Mutating a minibinder against a 3-keto-disaccharide hydrolase domain protein

The target was a 3-keto-disaccharide hydrolase domain-containing protein from Verrucomicrobiales. Its site was a surface of strands and loops with aromatic side chains, charged groups and exposed backbone.

Target sequence: MKFPAALTALLVLGTAFAIADDKPVAAKPEAGREIVLFNGKSLDDWEMVDVGGSGQVELEGGLMLINQGENISGAVYKKAAALPMINYEITLEAKRMQGVDFFVGLTFPVGDVKHCATLVCGGWGGSVTGISSIDGLDASENNTSSYQRYNDNQWYPIKLRVTAKNLSAWVGDKQVIDEDIEGKKISVRPGPVESYLPLSFTTYNTMAAIRNVKLTTIAEPK

Starting binder sequence: DIIEELEEIKEALTDAQEVVFNKLKPLFGENSPERAYLKALFDTLTKMRHIVYALKMAEIERQK

The two are predicted to dock like this:
Amino acid sequence: MKFPAALTALLVLGTAFAIADDKPVAAKPEAGREIVLFNGKSLDDWEMVDVGGSGQVELEGGLMLINQGENISGAVYKKAAALPMINYEITLEAKRMQGVDFFVGLTFPVGDVKHCATLVCGGWGGSVTGISSIDGLDASENNTSSYQRYNDNQWYPIKLRVTAKNLSAWVGDKQVIDEDIEGKKISVRPGPVESYLPLSFTTYNTMAAIRNVKLTTIAEPK
Amino acid sequence: DIIEELEEIKEALTDAQEVVFNKLKPLFGENSPERAYLKALFDTLTKMRHIVYALKMAEIERQK
């Protein structure tokens, strides 16, 4: 029999752990730091994704214009790896210019890229607002759901706040979502939205305009 | 005119969706069998809204 016992017993306890552990500990980012994601001057940080029948995403008149396709249309932010993925707010303004379904599908990470969800405005024929998905239930089924009619060609300010324990959202001055997520599964709907991770704007059978997209860091809640 | 009639149908479907969402759904617990039927009804009304929208867009194109 020829199993050489691995003799190198390994016992080199004197191996230095010397390294690298003198790296500066990164300071926590300060609350209130703003990162411009779209200011109307360029779409260079955004990539259109075509899932079959998607409309074009264009810069027009200072706006991100998501043209209506046959299905999902939209663009993914290219630099998401450099963004905080927890304890942040995203603000934007959006309008539905034409269409029948959601004009905001804001996909966002909750802690990491493996746990994303989508803020839906105007889904299911134009009026459902909510987050897809919490514990496998989409924006029409879970506790974040509300029914709100959106006027075409009207600008709506939208804010999303993401923390480890809570997802909150506002449309204009009204808070429409305040959801405890501790212990709950966070995911996107299976299907085309999976091509838009981890941070994106999408529409469904709808033309939308988006402006003034900004991410702001916030303090870790107590 | 055809577009006006399609808008009437759209409004009726939207009103039905609102009744399902605001009036019927809250009467039943989240995991009740009635919620499954109401979800199916809501999704069916949604499909009808997309069909009405498609008919409207086809009529707009035809009027050119």

The 64-residue binder laid its first helix against target Y147 and R149, and its second against W124 and the loop holding V100 and D101. Below, residues numbered up to 64 are the binder's, and higher numbers are the target's. All structures and outcomes were computed rather than measured. Each mutant was built on and compared with the running best, initially the starting design.

The first mutant was Q17S+N22P+F42Y+R49V. Q17 and R49 had hydrogen-bonded to the backbone of target W124 and G125 respectively, N22 had grazed Y147, and F42 had rested on W124, V128 and Y147. The predicted call was worse. Y42 gained a hydrogen bond to S127, but S17 lost contact and V49 could not keep the backbone bond. Those losses, perhaps with proline distorting the first helix, may have outweighed the gain.

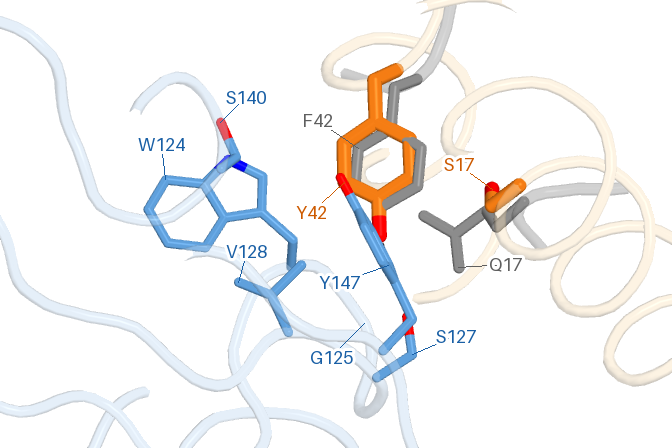
F42Y and Q17S near target W124, S127, V128 and Y147, with old side chains gray, new ones orange and target residues blue. Only one of the repeated predictions is pictured each time, with dashes for its possible hydrogen bonds; the discussion ignores those that don't recur across predictions.

In E11D+T14I+F21H+H50Q, E11 and T14 had contacted target R149, F21 had covered S145 to Y147, and H50 had hydrogen-bonded to D101 and N205. These mutations were predicted to strongly disfavor binding. No reliable bound structure emerged. Making F21 polar and removing the H50 ring were plausible costs, though neither was isolated.

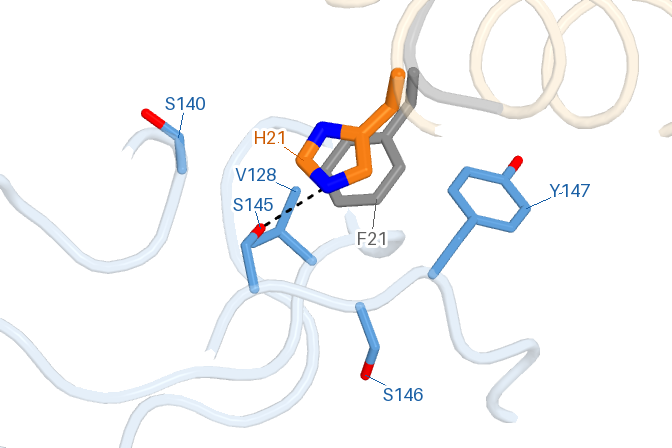
F21H beside target S145, S146 and Y147.

D15R+E18F+T46I+Y53F replaced two acids paired with target R149, a threonine against W124 and a tyrosine hydrogen-bonded to Q68 and Q98. Put simply, the binder was predicted to stick far less tightly. Its placement was uncertain, but removing both acids and adding a positive charge probably suited R149 poorly.

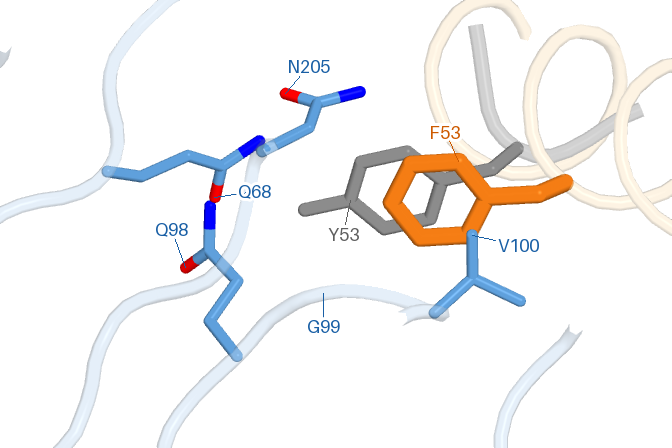
Y53F near target Q68, Q98, G99 and V100.

F21W+F42H+D43S+Y53A changed the rings lying on target Y147, W124 and V100, along with D43, which had hydrogen-bonded to W124. Introduced into the binder, it gave a severely compromised predicted affinity. There were no trustworthy contacts to inspect, although reshaping so much aromatic packing at once was a likely cause.

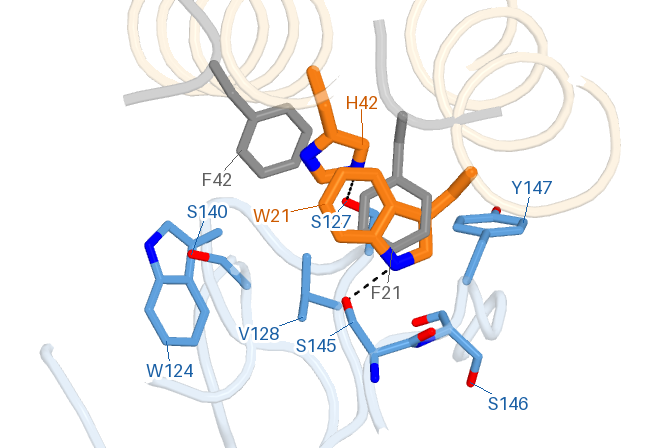
F21W and F42H near target W124, V128 and Y147.

Q17I+F21S altered neighbors on the first helix that both leaned on target Y147. With this pair, affinity was expected to decrease sharply. The complex could not be modelled with confidence. Isoleucine cannot make glutamine's side-chain hydrogen bonds, and serine covers much less surface than phenylalanine, so either could have contributed.

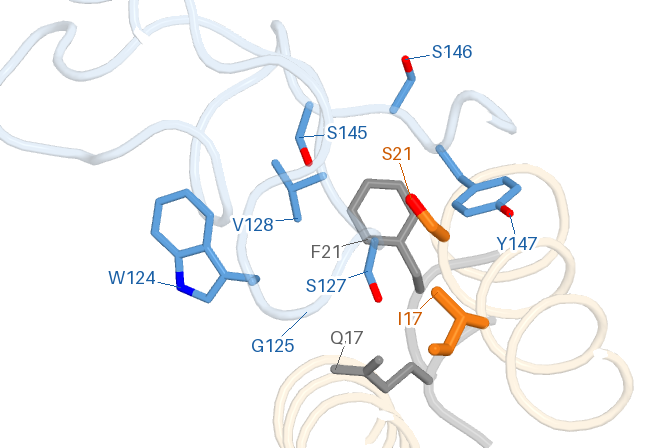
F21S and Q17I near target W124, S145, S146 and Y147.

In E18F+E30R+F42H+Y53M, E18 had paired with target R149, loop residue E30 had skimmed L137 and N143, and F42 and Y53 had covered W124 and V100 respectively. Relative to the running best, this was predicted to be a far poorer binder. No dependable arrangement appeared, possibly because charge pairing and nonpolar packing were disturbed together.

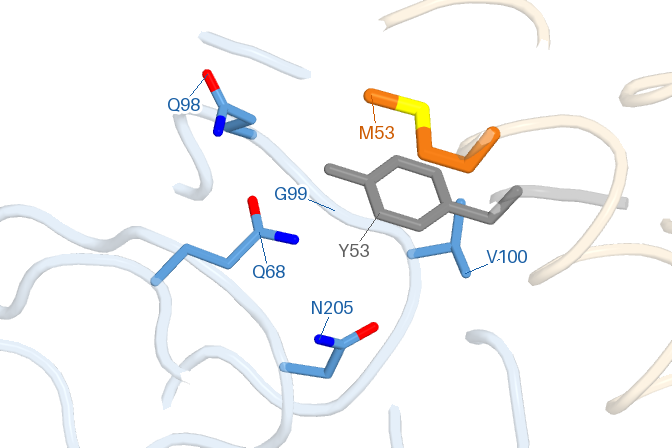
Y53M near target Q68, Q98, G99 and V100.

E18Y+R35T replaced the glutamate that lay across target Y147 to reach R149, and an arginine that only brushed E141. The computed call was far worse. The binding geometry was unresolved, but since R35 had made so little contact, losing the E18 salt bridge seemed the likelier cause.

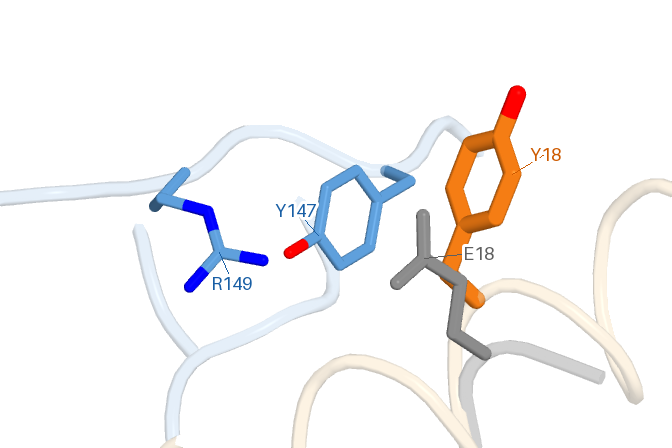
E18Y beside target Y147 and R149.

E18D+D43V shortened that same acid and removed the group hydrogen-bonded to target W124. In the prediction, the pair strongly disfavored binding. Again no credible complex formed. Aspartate may have been too short to span Y147 and R149, although D43V could equally have been responsible.

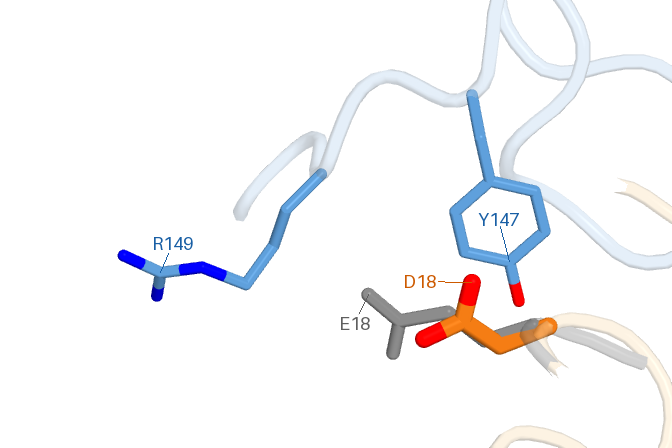
E18D beside target Y147 and R149.

In E11D+P33A+L41A+K47E, only E11 had held a steady contact, a salt bridge to target R149. Put simply, the modelled binder stuck less tightly. The shorter D11 lost that bridge, and binder R49 came off target V100. Reduced reach may have mattered, but the other mutations could also have shifted the second helix.

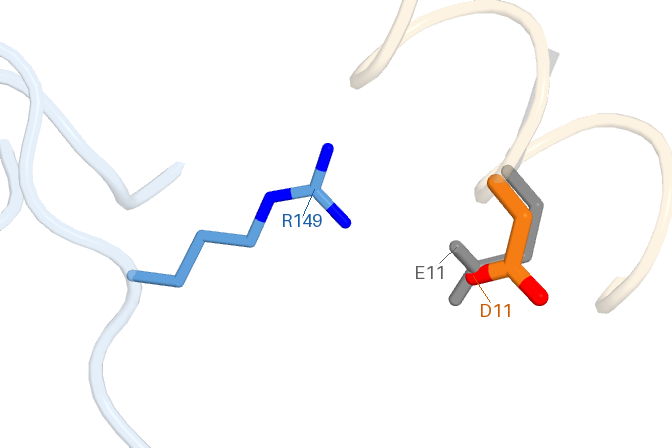
E11D beside target R149.

D15F+R49K changed another acid paired with target R149, and the arginine that touched V100 and bonded to the G125 backbone. Introduced together, the mutations improved predicted affinity, and this mutant became the running best. K49 kept the backbone bond and settled against G125, whereas F15 made no lasting contact and T14 came off R149. Lysine may have fitted the glycine loop more neatly than bulkier arginine, but neither mutation was tested alone.

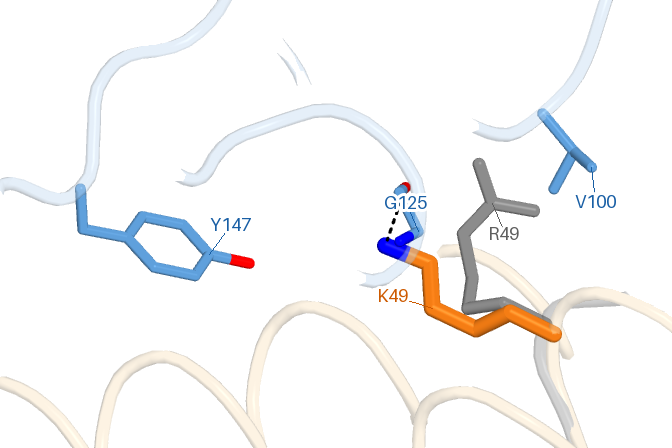
R49K near target V100, G125 and Y147.

Next came I3V+F15D+Q17H+H50Y. I3 and F15 had lacked steady contacts, Q17 had hydrogen-bonded to target W124 and Y147, and H50 to D101 and N205. Affinity was expected to increase, and all the mutations were carried forward. D15 restored its R149 salt bridge, H17 held Y147 while releasing W124, and Y50 lay against V100, D101 and Y204, keeping the D101 bond. The restored charge may have helped, as may rings able both to pack and to hydrogen-bond.

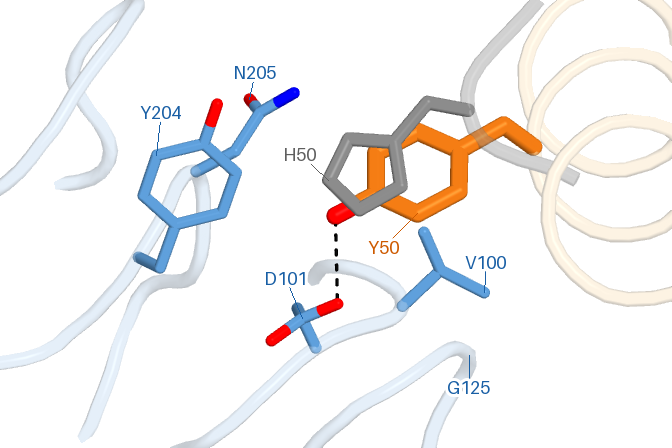
H50Y near target V100, D101, Y204 and N205.

E11A+T14N+D15K+T46E changed residues surrounding target R149, plus T46, which by then both touched W124 and bonded to its backbone. Relative to the running best, the computed result was a far poorer binder. No convincing placement was found. Lysine probably repelled R149, and glutamate may have been too large and charged for the space beside W124.

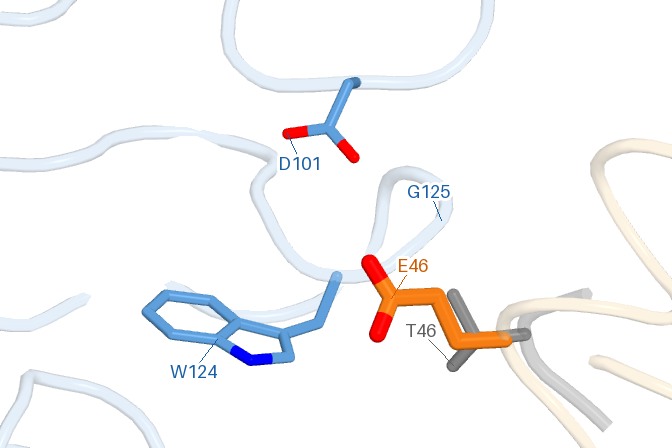
T46E near target D101, W124 and G125.

In E11P+F21L+N22Q+D43R, E11 had paired with target R149, F21 had covered V128 and S145 to Y147, N22 had grazed Y147, and D43 no longer had a steady partner. The predicted call was far worse. Q22 reached Y147, but P11 and L21 made only glancing contacts, H17 moved from Y147 to S127, and E18 lost its salt bridge. Proline and the loss of a broad ring may have displaced the first helix.

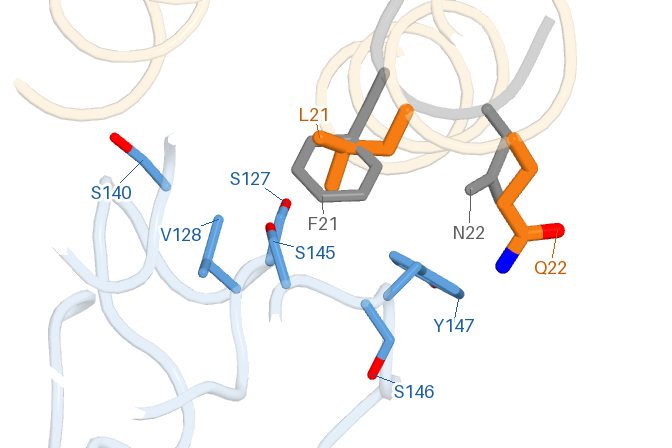
F21L and N22Q near target V128, S145, S146 and Y147.

K39N+F42M replaced a lysine paired with target E141 and the ring resting on W124 and V128. These mutations were predicted to disfavor binding. N39 still hydrogen-bonded to E141 and binder K25 took over the salt bridge, but M42 made no steady contact. Flexible methionine was perhaps a poor substitute for a flat ring against tryptophan.

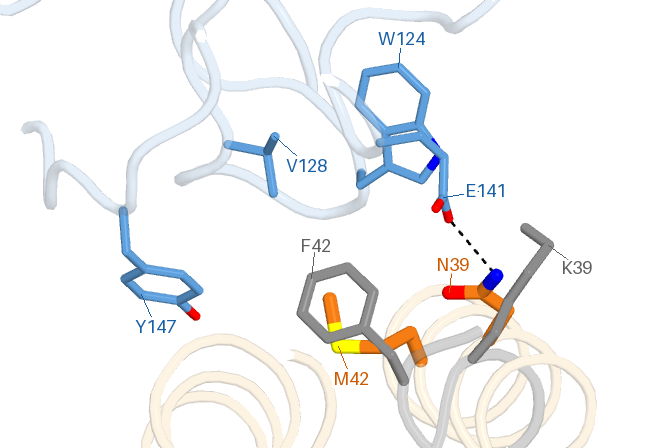
F42M and K39N near target W124, V128 and E141.

In E11Q+H17V+F42S+K49H, the old residues had engaged target R149, Y147, W124 and G125 respectively. Put simply, the binder was expected to stick far less tightly. Q11 hydrogen-bonded to R149 and H49 kept the G125 bond, but V17 left Y147, S42 lost contact, and both D15 and E18 lost their salt bridges. Removing the central rings may have loosened the neighboring contacts.

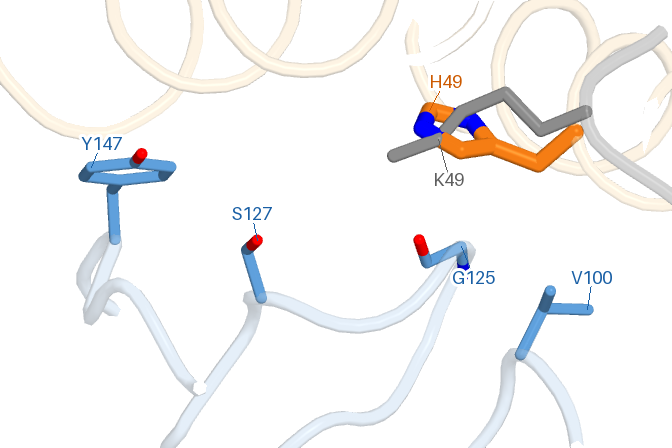
K49H near target V100, G125, S127 and Y147.

E11Q+T14I+E30S+V52T changed an acid paired with target R149, a threonine against Y147 and R149, and two residues without steady contacts. Introduced into the binder, it gave an improved predicted affinity and became the running best. Q11 lost contact and I14 lay against R149. Elsewhere, binder K25 bonded to the S145 backbone and F28 settled onto S140 and E141. This added loop contact may have helped, though the contacts did not explain which mutation brought it about.

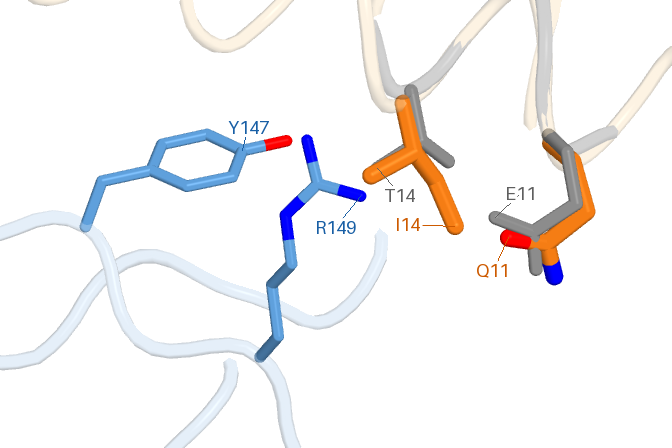
T14I and E11Q beside target Y147 and R149.

That mutant was the best overall, with a confidently modelled interface and far better predicted binding than the start. It carried I3V+E11Q+T14I+Q17H+E30S+R49K+H50Y+V52T, position 15 having returned to aspartate.

Final binder sequence: DIVEELEEIKQALIDAHEVVFNKLKPLFGSNSPERAYLKALFDTLTKMKYITYALKMAEIERQK

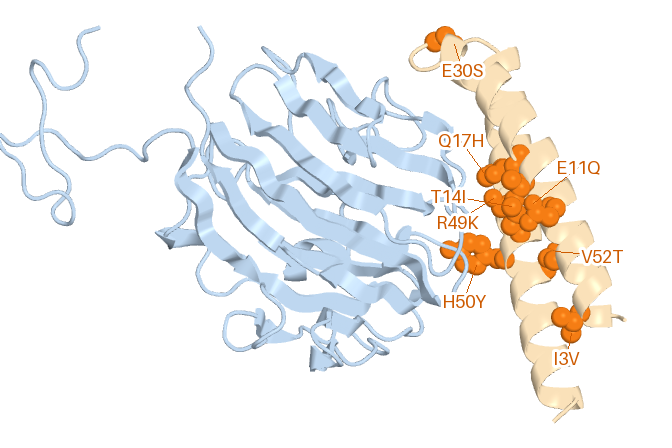
The final complex, with the target pale blue, the binder pale orange and side chains that differ from the start as orange spheres.

Overall, the predictions favored an aromatic center on the binder, with F21 over target S145 to Y147 and F42 on W124 and V128. Around it they favored side chains that both pack and hydrogen-bond: histidine or glutamine at 17 for Y147, lysine at 49 for G125, and tyrosines at 50 and 53 for the G99 to D101 loop. A compact T46 suited W124, while F28 and K39 met E141. Target R149 was best served by glutamate at 18, supported by D15 and I14, whereas the acid at either 11 or 15 could be spared.

The predictions argued against positive charges facing R149, prolines within the first helix's binding stretch, and replacing E18, F21, F42 or Y53. Because mutations always came in groups, these preferences remain inferences: T14I and E11Q each appeared in a far poorer mutant as well as in the best one.